Substitutions in an antibody Fv against a winged helix domain

The target is a winged helix DNA-binding domain-containing protein from Burkholderiaceae: MEQGPSFPKLDDIERKLLNSIAEASLDGKPFLISDVIFANSIGSPATLSRRLTNLVNKELIVYSSDGDNRKKFLELTPKSKKYFAKLDELINAASAKKTR

The starting Fv, numbered sequentially along each chain, is: VH: EVHLVESGGALVKPGGSLKLSCAASGFTFSDYAMSWVRQTPDKRLEWVATIFDDGIDTYYPDSVKGQFTISRDNAKNTLYLQMSSLKSEDTAMYYCSIYISDTKEYWGQGTSVTVSS VL: DVLMTQTPLSLPVSLGDQASISCKSSQSVEDSDGTSYLEWYLQKPGQSPKLLVYKASNRASGVPDRFSGSGSGTDFTLKISRVEAEDLGTYYCFQTLHSPPAFGGGTKLEIK

Predicted structure:
């Protein structure tokens, strides 16, 4: 995993959460906070909320809202998209279903 | 500057109900999860609720699950704790808290709840 | 539930002394990457708790370098290299890895 000076260091829980959000993004689905908690079963709710806050602070995810709804979704930033595009080049396979 | 002010603490009889408020300012309230933590008279601290910034995802320890309800009004920058079926062991100072980053966490000054006959 | 045990319960010191406070957890609070989800707080008399240390050894913003946290897994220590009057109060450790997150019972630092 590349960790150059411009890409922030992640702890293991932050990396697992970011990967889950990226997986949902590849499927084209909005990703709710509840989806992150349900899918991961890691750490306490306090730890998970803190790790999500850190991902936002590190500019790797953003919250966005449906125009008509007050639901909040987790989305990758351009920085994160660039990171996963580079990782996908190195791995060669796992993201093939993104572009349909 | 982050500023949290709790209110609503009172003397309540066992079995009673009480709703606490936490007024927040100095940050984008809707971007952060928030928590309630209580301190009993023996100075022990206990986490009692967390609500995520979506206002939907809420979590409690078994000691207060089904008894306390955390909620928020993002338009009013206010966090709430609805307490019901109060018991003497719920006597405590109640703090709201916010985690901004690993290096910055803030707590209010607290509001006092006393449950006594 | 993870039990957090602090020792000593009360720690009398003279100004300028070194102080050392222990926190032990009944389960490891260390994740697979070696990160310990262990924090230290100071509650000064009449005030709410304030964060001193996060992830076992990192000082929070504005915390003087005389405070240092160490340890991993289940055993953690907070040291104050030269105690000042403003350091008086009760110190709490706090783990956030396991649900429910849990505080230690506190260590009161006082002048004697």

All structures here are computer models, and every effect on binding is predicted from them rather than measured.

The first step changes light-chain serine 99 to leucine. The serine rests against target Ser44. The variant underperforms the starting design in silico by a wide margin. It cannot be placed reliably on the target, so the cause is uncertain, but leucine may be too bulky beside this target loop.

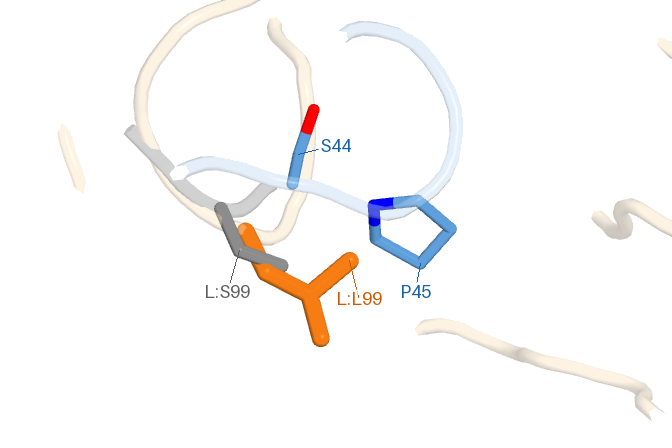
Light-chain serine 99 to leucine near target Ser44 and Pro45, with the old side chain gray, the new one orange and target residues blue. Here and below, any dashes link polar atoms that lie close in one sampled model; a bond that most other predictions lack is treated as absent in the text.

Next, heavy-chain aspartate 57 to tyrosine comes with light-chain tyrosine 37 to arginine. The aspartate grazes target Ile33 and Ser34, while Tyr37 hydrogen-bonds to target Asp11 and lies against both it and Ile13. In silico the pair badly underperforms, with no dependable binding pose. Arginine might be repelled by nearby target Arg51, though either substitution could be responsible.

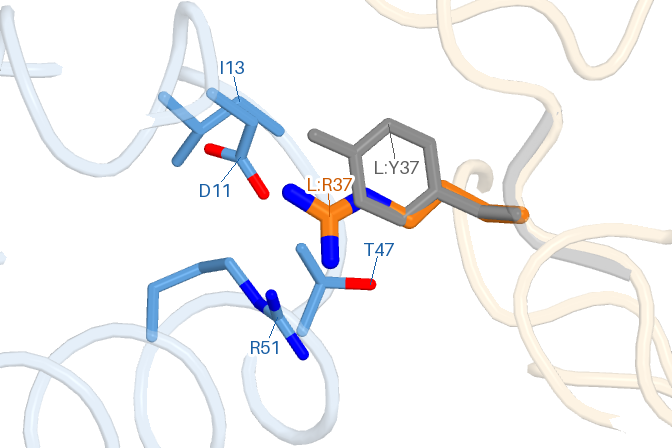
Light-chain tyrosine 37 to arginine, overlaid on the earlier pose, with target Asp11, Ile13, Thr47 and Arg51.

Light-chain proline 101 to leucine replaces a ring that sits against target Ser44 and Ala46. This step underperforms heavily in silico, leaving the arrangement of the complex uncertain. Proline's compactness and rigidity probably help CDR-L3 fit here.

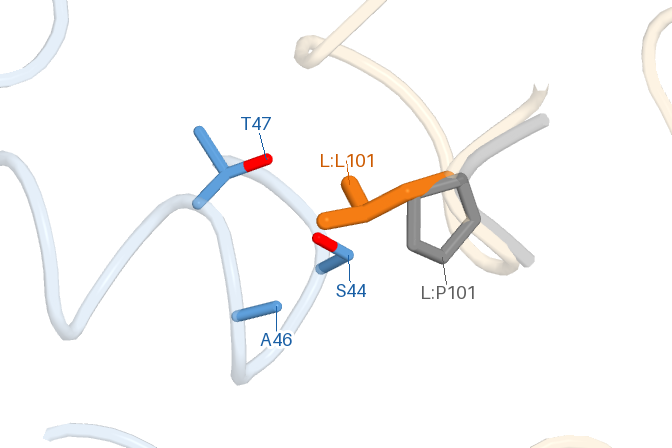
Light-chain proline 101 to leucine beside target Ser44, Ala46 and Thr47.

Light-chain glutamate 39 to leucine alters a salt-bridge partner of target Arg50. The result is severe underperformance in silico. No convincing pose emerges, plausibly because a hydrocarbon side chain cannot offset the arginine's charge.

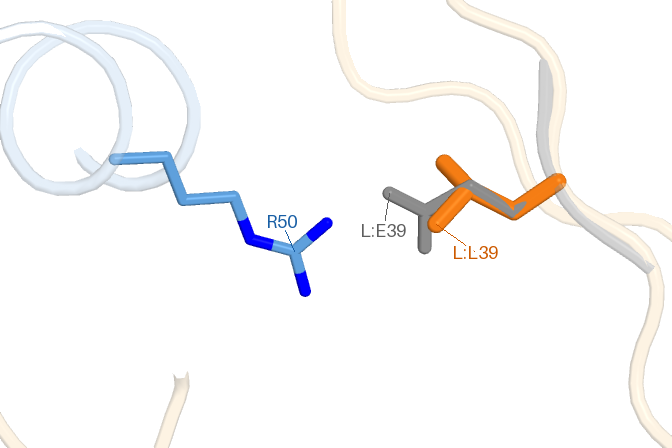
Light-chain glutamate 39 to leucine, overlaid on the earlier pose, with target Arg50.

Light-chain tyrosine 37 to tryptophan, made alone, exchanges the ring that meets target Asp11 and Ile13. It greatly underperforms in silico and gives no trustworthy pose. The indole is larger and lacks the hydroxyl, suggesting that aromatic character alone is not enough.

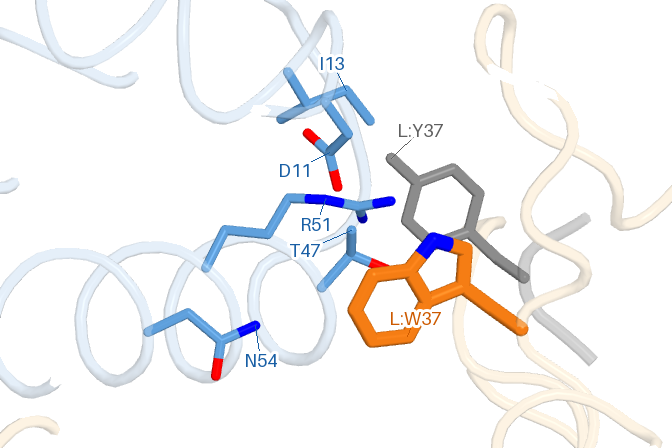
Light-chain tyrosine 37 to tryptophan among target Asp11, Ile13, Thr47, Arg51 and Asn54.

Light-chain histidine 98 to serine affects a residue that only brushes target Ser44. The variant is level with the starting design in silico and is not kept. Serine makes the same glancing contact, so this side chain seems to contribute little.

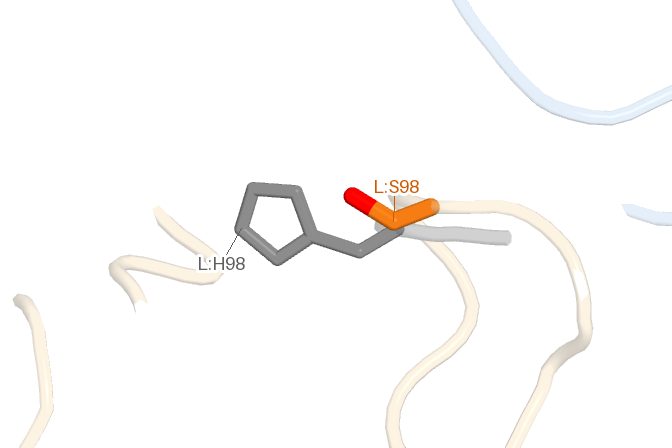
Light-chain histidine 98 to serine, with no target residue close enough to draw.

Heavy-chain aspartate 57 to leucine is paired with heavy-chain serine 101 to glutamine. The aspartate skims target Ile33 and Ser34, and the serine skims target Asn54 and Asn57. In silico performance is about unchanged, and neither is retained. Leu57 settles against target Ser34 and Ile37, Gln101 stays peripheral, and heavy-chain Asp31 gains a salt bridge to target Lys72. Heavy-chain Tyr59 loses its contact with Ile37, however, so some packing may simply be redistributed.

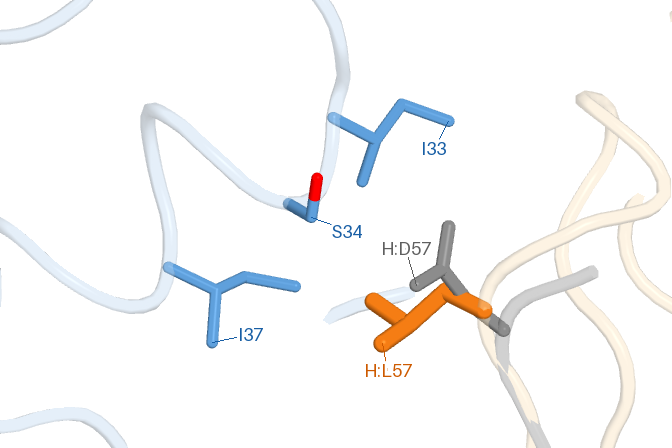
Heavy-chain aspartate 57 to leucine beside target Ile33, Ser34 and Ile37.

Another step combines heavy-chain threonine 50 to tyrosine with light-chain glutamate 39 to aspartate. The threonine just reaches target Ser49, and the glutamate pairs with target Arg50. The variant roughly matches the start in silico and is set aside. Tyr50 meets target Ala46, and Asp39 preserves the salt bridge. Taken with the earlier leucine, this suggests that charge matters more than length at light-chain position 39, although the tyrosine could mask a cost.

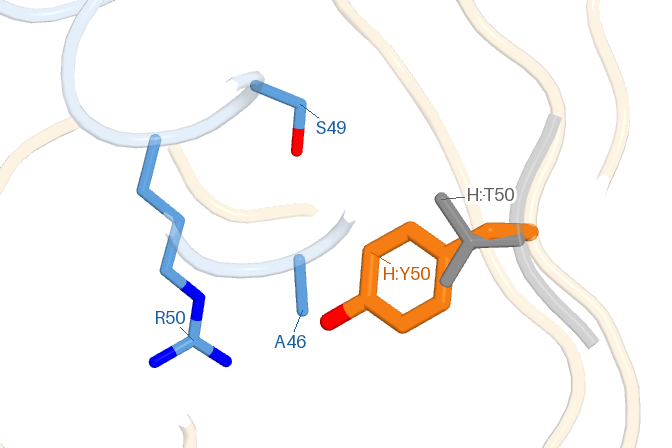
Heavy-chain threonine 50 to tyrosine near target Ala46, Ser49 and Arg50.

Light-chain aspartate 33 to arginine replaces a residue that leans on target Asp12 and hydrogen-bonds to its backbone. It underperforms sharply in silico, without a credible pose. Although a positive charge should complement Asp12, arginine may be too long or come too near target Arg15.

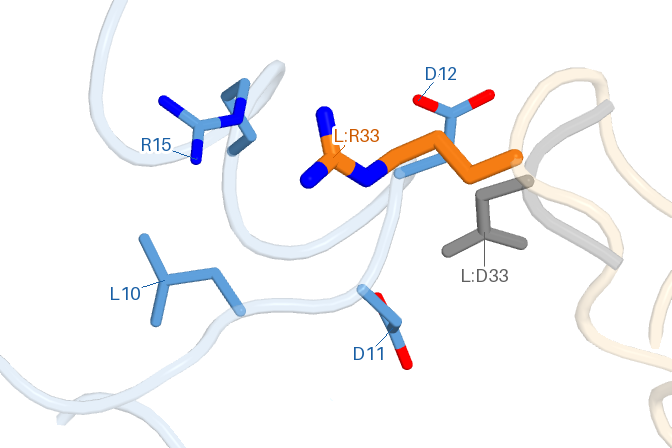
Light-chain aspartate 33 to arginine with target Leu10, Asp11, Asp12 and Arg15.

Light-chain threonine 96 to serine removes a methyl group. The threonine hydrogen-bonds through its backbone to target Ser44 and Thr47, and through its side chain to Thr47. This variant outperforms the start in silico and becomes the best design so far. Of those bonds, serine keeps only the one to Ser44. Elsewhere, heavy-chain Phe52 gains contact with target Pro45 and heavy-chain Tyr59 loses target Ile37. The contacts do not readily explain the gain, though a smaller residue might ease crowding.

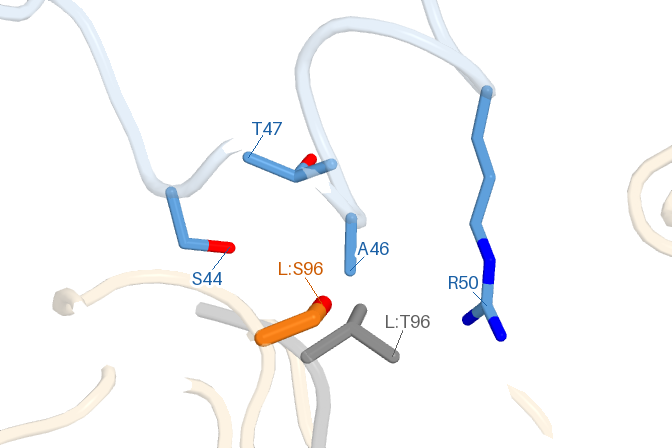
Light-chain threonine 96 to serine beside target Ser44, Ala46, Thr47 and Arg50.

On that background comes heavy-chain aspartate 102 to tyrosine. The aspartate forms a salt bridge with target Arg51 and a hydrogen bond with Asn54, but lies near the target's similarly charged Glu14. The variant falls far short in silico, underperforming the best design so far, and its pose is unresolved. Losing those polar bonds while adding bulk probably outweighs any relief of repulsion.

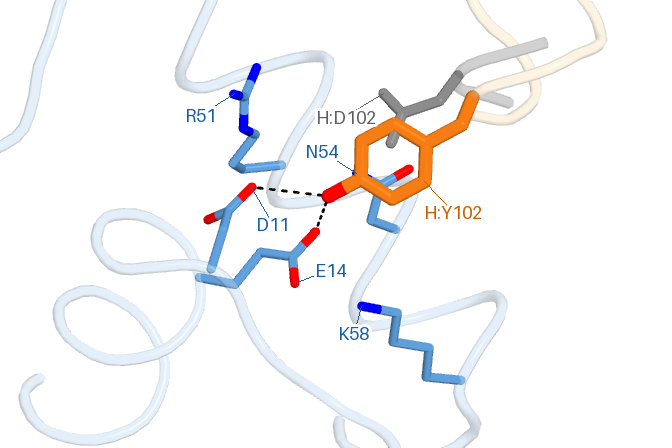
Heavy-chain aspartate 102 to tyrosine among target Asp11, Glu14, Arg51, Asn54 and Lys58.

Light-chain lysine 55 to glutamate reverses a charge that pairs with target Asp11 and sits close to target Arg51. It underperforms in silico and is dropped. Glutamate bridges to Arg51 but now faces the negative Asp11, and heavy-chain Tyr99 loses its hydrogen bond to Arg51. Either charge meets both attraction and repulsion here, and lysine appears to suit the surrounding network better.

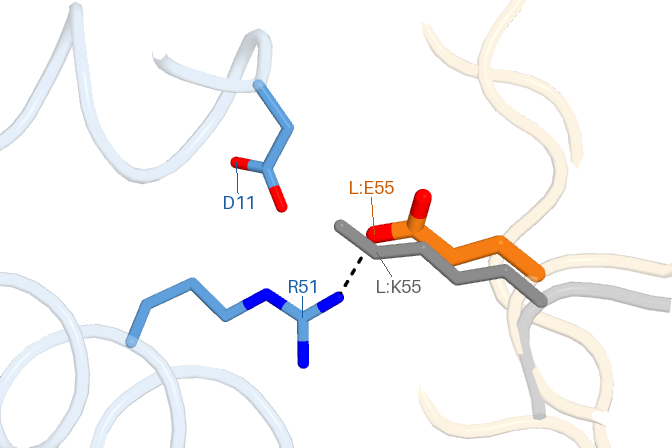
Light-chain lysine 55 to glutamate with target Asp11 and Arg51.

Two light-chain substitutions follow together, aspartate 33 to isoleucine and tyrosine 37 to phenylalanine. Asp33 bonds to the backbone of target Asp12 despite their like charges, and Tyr37 bonds to target Asp11. In silico the combination underperforms the best design so far. Ile33 still touches Asp12, and Phe37 lies against target Asp11, Ile13 and Arg51, but both hydrogen bonds disappear, as does a salt bridge from light-chain Asp31 to target Lys16. Packing seems not to replace the polar contacts, though neither substitution is isolated.

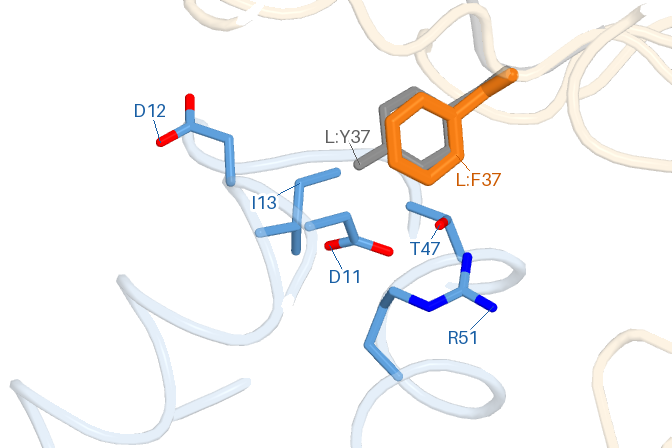
Light-chain tyrosine 37 to phenylalanine among target Asp11, Asp12, Ile13, Thr47 and Arg51.

Heavy-chain aspartate 53 to valine is then joined by light-chain aspartate 33 to serine. Asp53 touches and hydrogen-bonds to target Tyr63, while Asp33 bonds to the backbone of target Asp12. The pair outperforms the best design so far in silico, and both are carried forward. Each new residue keeps the packing but gives up the hydrogen bond, and heavy-chain Asp57 gains a bond to the backbone of target Ser34. Valine may suit the aromatic ring, and serine may relieve repulsion from Asp12 without the bulk of arginine or isoleucine, but the credit cannot be divided. The Asp12 bond and Lys16 bridge are lost here too, so their loss alone is unlikely to explain the previous step.

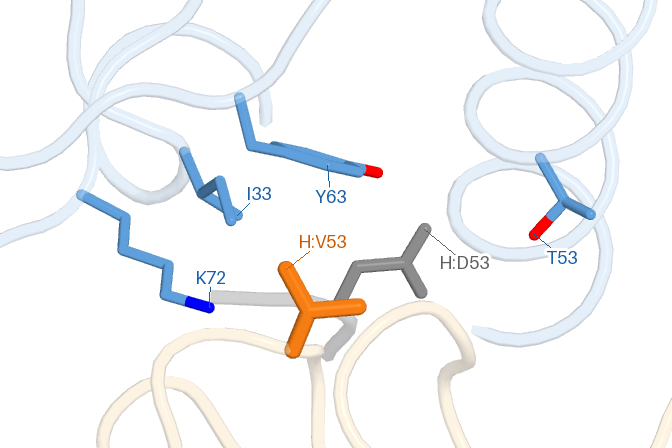
Heavy-chain aspartate 53 to valine near target Ile33, Thr53, Tyr63 and Lys72.

Heavy-chain aspartate 31 to tyrosine changes a residue in marginal contact with target Tyr63. It makes no appreciable difference in silico, so aspartate stays. The ring hardly reaches Tyr63 either and apparently adds little useful surface.

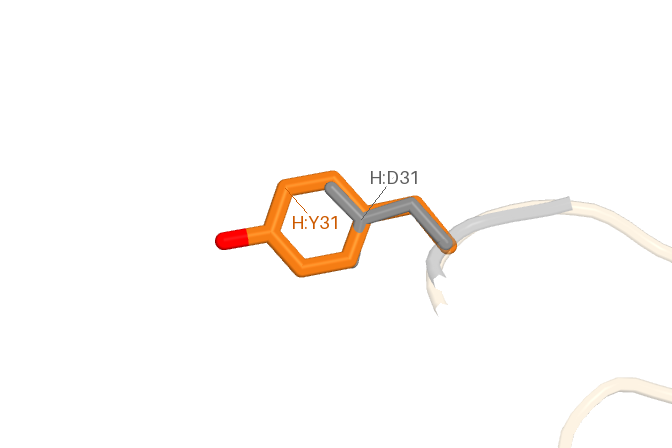
Heavy-chain aspartate 31 to tyrosine, with no target residue near enough to show.

Heavy-chain tyrosine 32 to phenylalanine takes the hydroxyl off a ring resting on target Thr53. In silico this outperforms the best design so far and is kept. Phenylalanine makes the same contact, leaving the gain unexplained, although shedding a hydroxyl with no target partner might make the ring cheaper to bury.

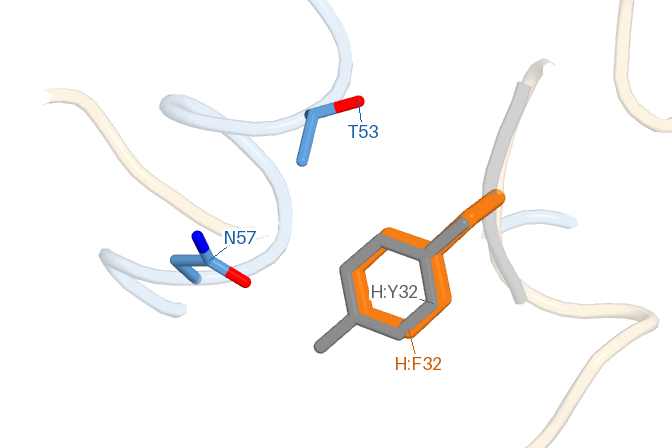
Heavy-chain tyrosine 32 to phenylalanine beside target Thr53 and Asn57.

The overall best design carries heavy-chain Phe32 and Val53 with light-chain Ser33 and Ser96. It far outperforms the start in silico, and its interface is predicted with confidence.

Its sequence is: VH: EVHLVESGGALVKPGGSLKLSCAASGFTFSDFAMSWVRQTPDKRLEWVATIFVDGIDTYYPDSVKGQFTISRDNAKNTLYLQMSSLKSEDTAMYYCSIYISDTKEYWGQGTSVTVSS VL: DVLMTQTPLSLPVSLGDQASISCKSSQSVEDSSGTSYLEWYLQKPGQSPKLLVYKASNRASGVPDRFSGSGSGTDFTLKISRVEAEDLGTYYCFQSLHSPPAFGGGTKLEIK

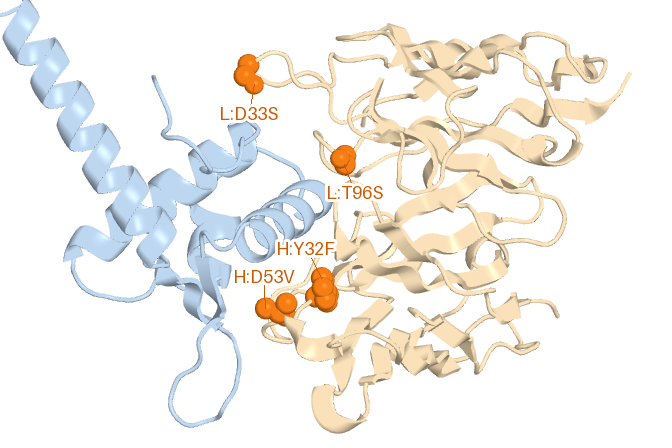
The final complex, with the target pale blue, the binder pale orange and side chains that differ from the start as orange spheres.

The predictions favor a binder that meets the target's basic helix with acids: light-chain Glu39 (or possibly aspartate) and heavy-chain Glu105 for Arg50, and heavy-chain Asp102 for Arg51. Heavy-chain Tyr99, never varied, lies along the same helix. Target Asp11 is best served by light-chain Tyr37 and Lys55. Around target Ser44, backbone hydrogen bonds from light-chain residues 96 and 97 are accompanied by compact side chains at 96, 99 and 101.

Nonpolar heavy-chain residues complete the modelled interface, with Phe32 on target Thr53 and the unvaried Phe52 on target Ile33, Ile37 and Pro45. Heavy-chain Val53 on target Tyr63 and a small, neutral light-chain Ser33 by target Asp12 are favored as a pair. The predictions argue against removing the acids at light-chain 39 and heavy-chain 102. On the light chain, they also disfavor reversing the charge at 55, replacing Tyr37, and placing arginine at 33 or leucine at 99 or 101. Every retained substitution keeps the side chain similar in size or makes it smaller.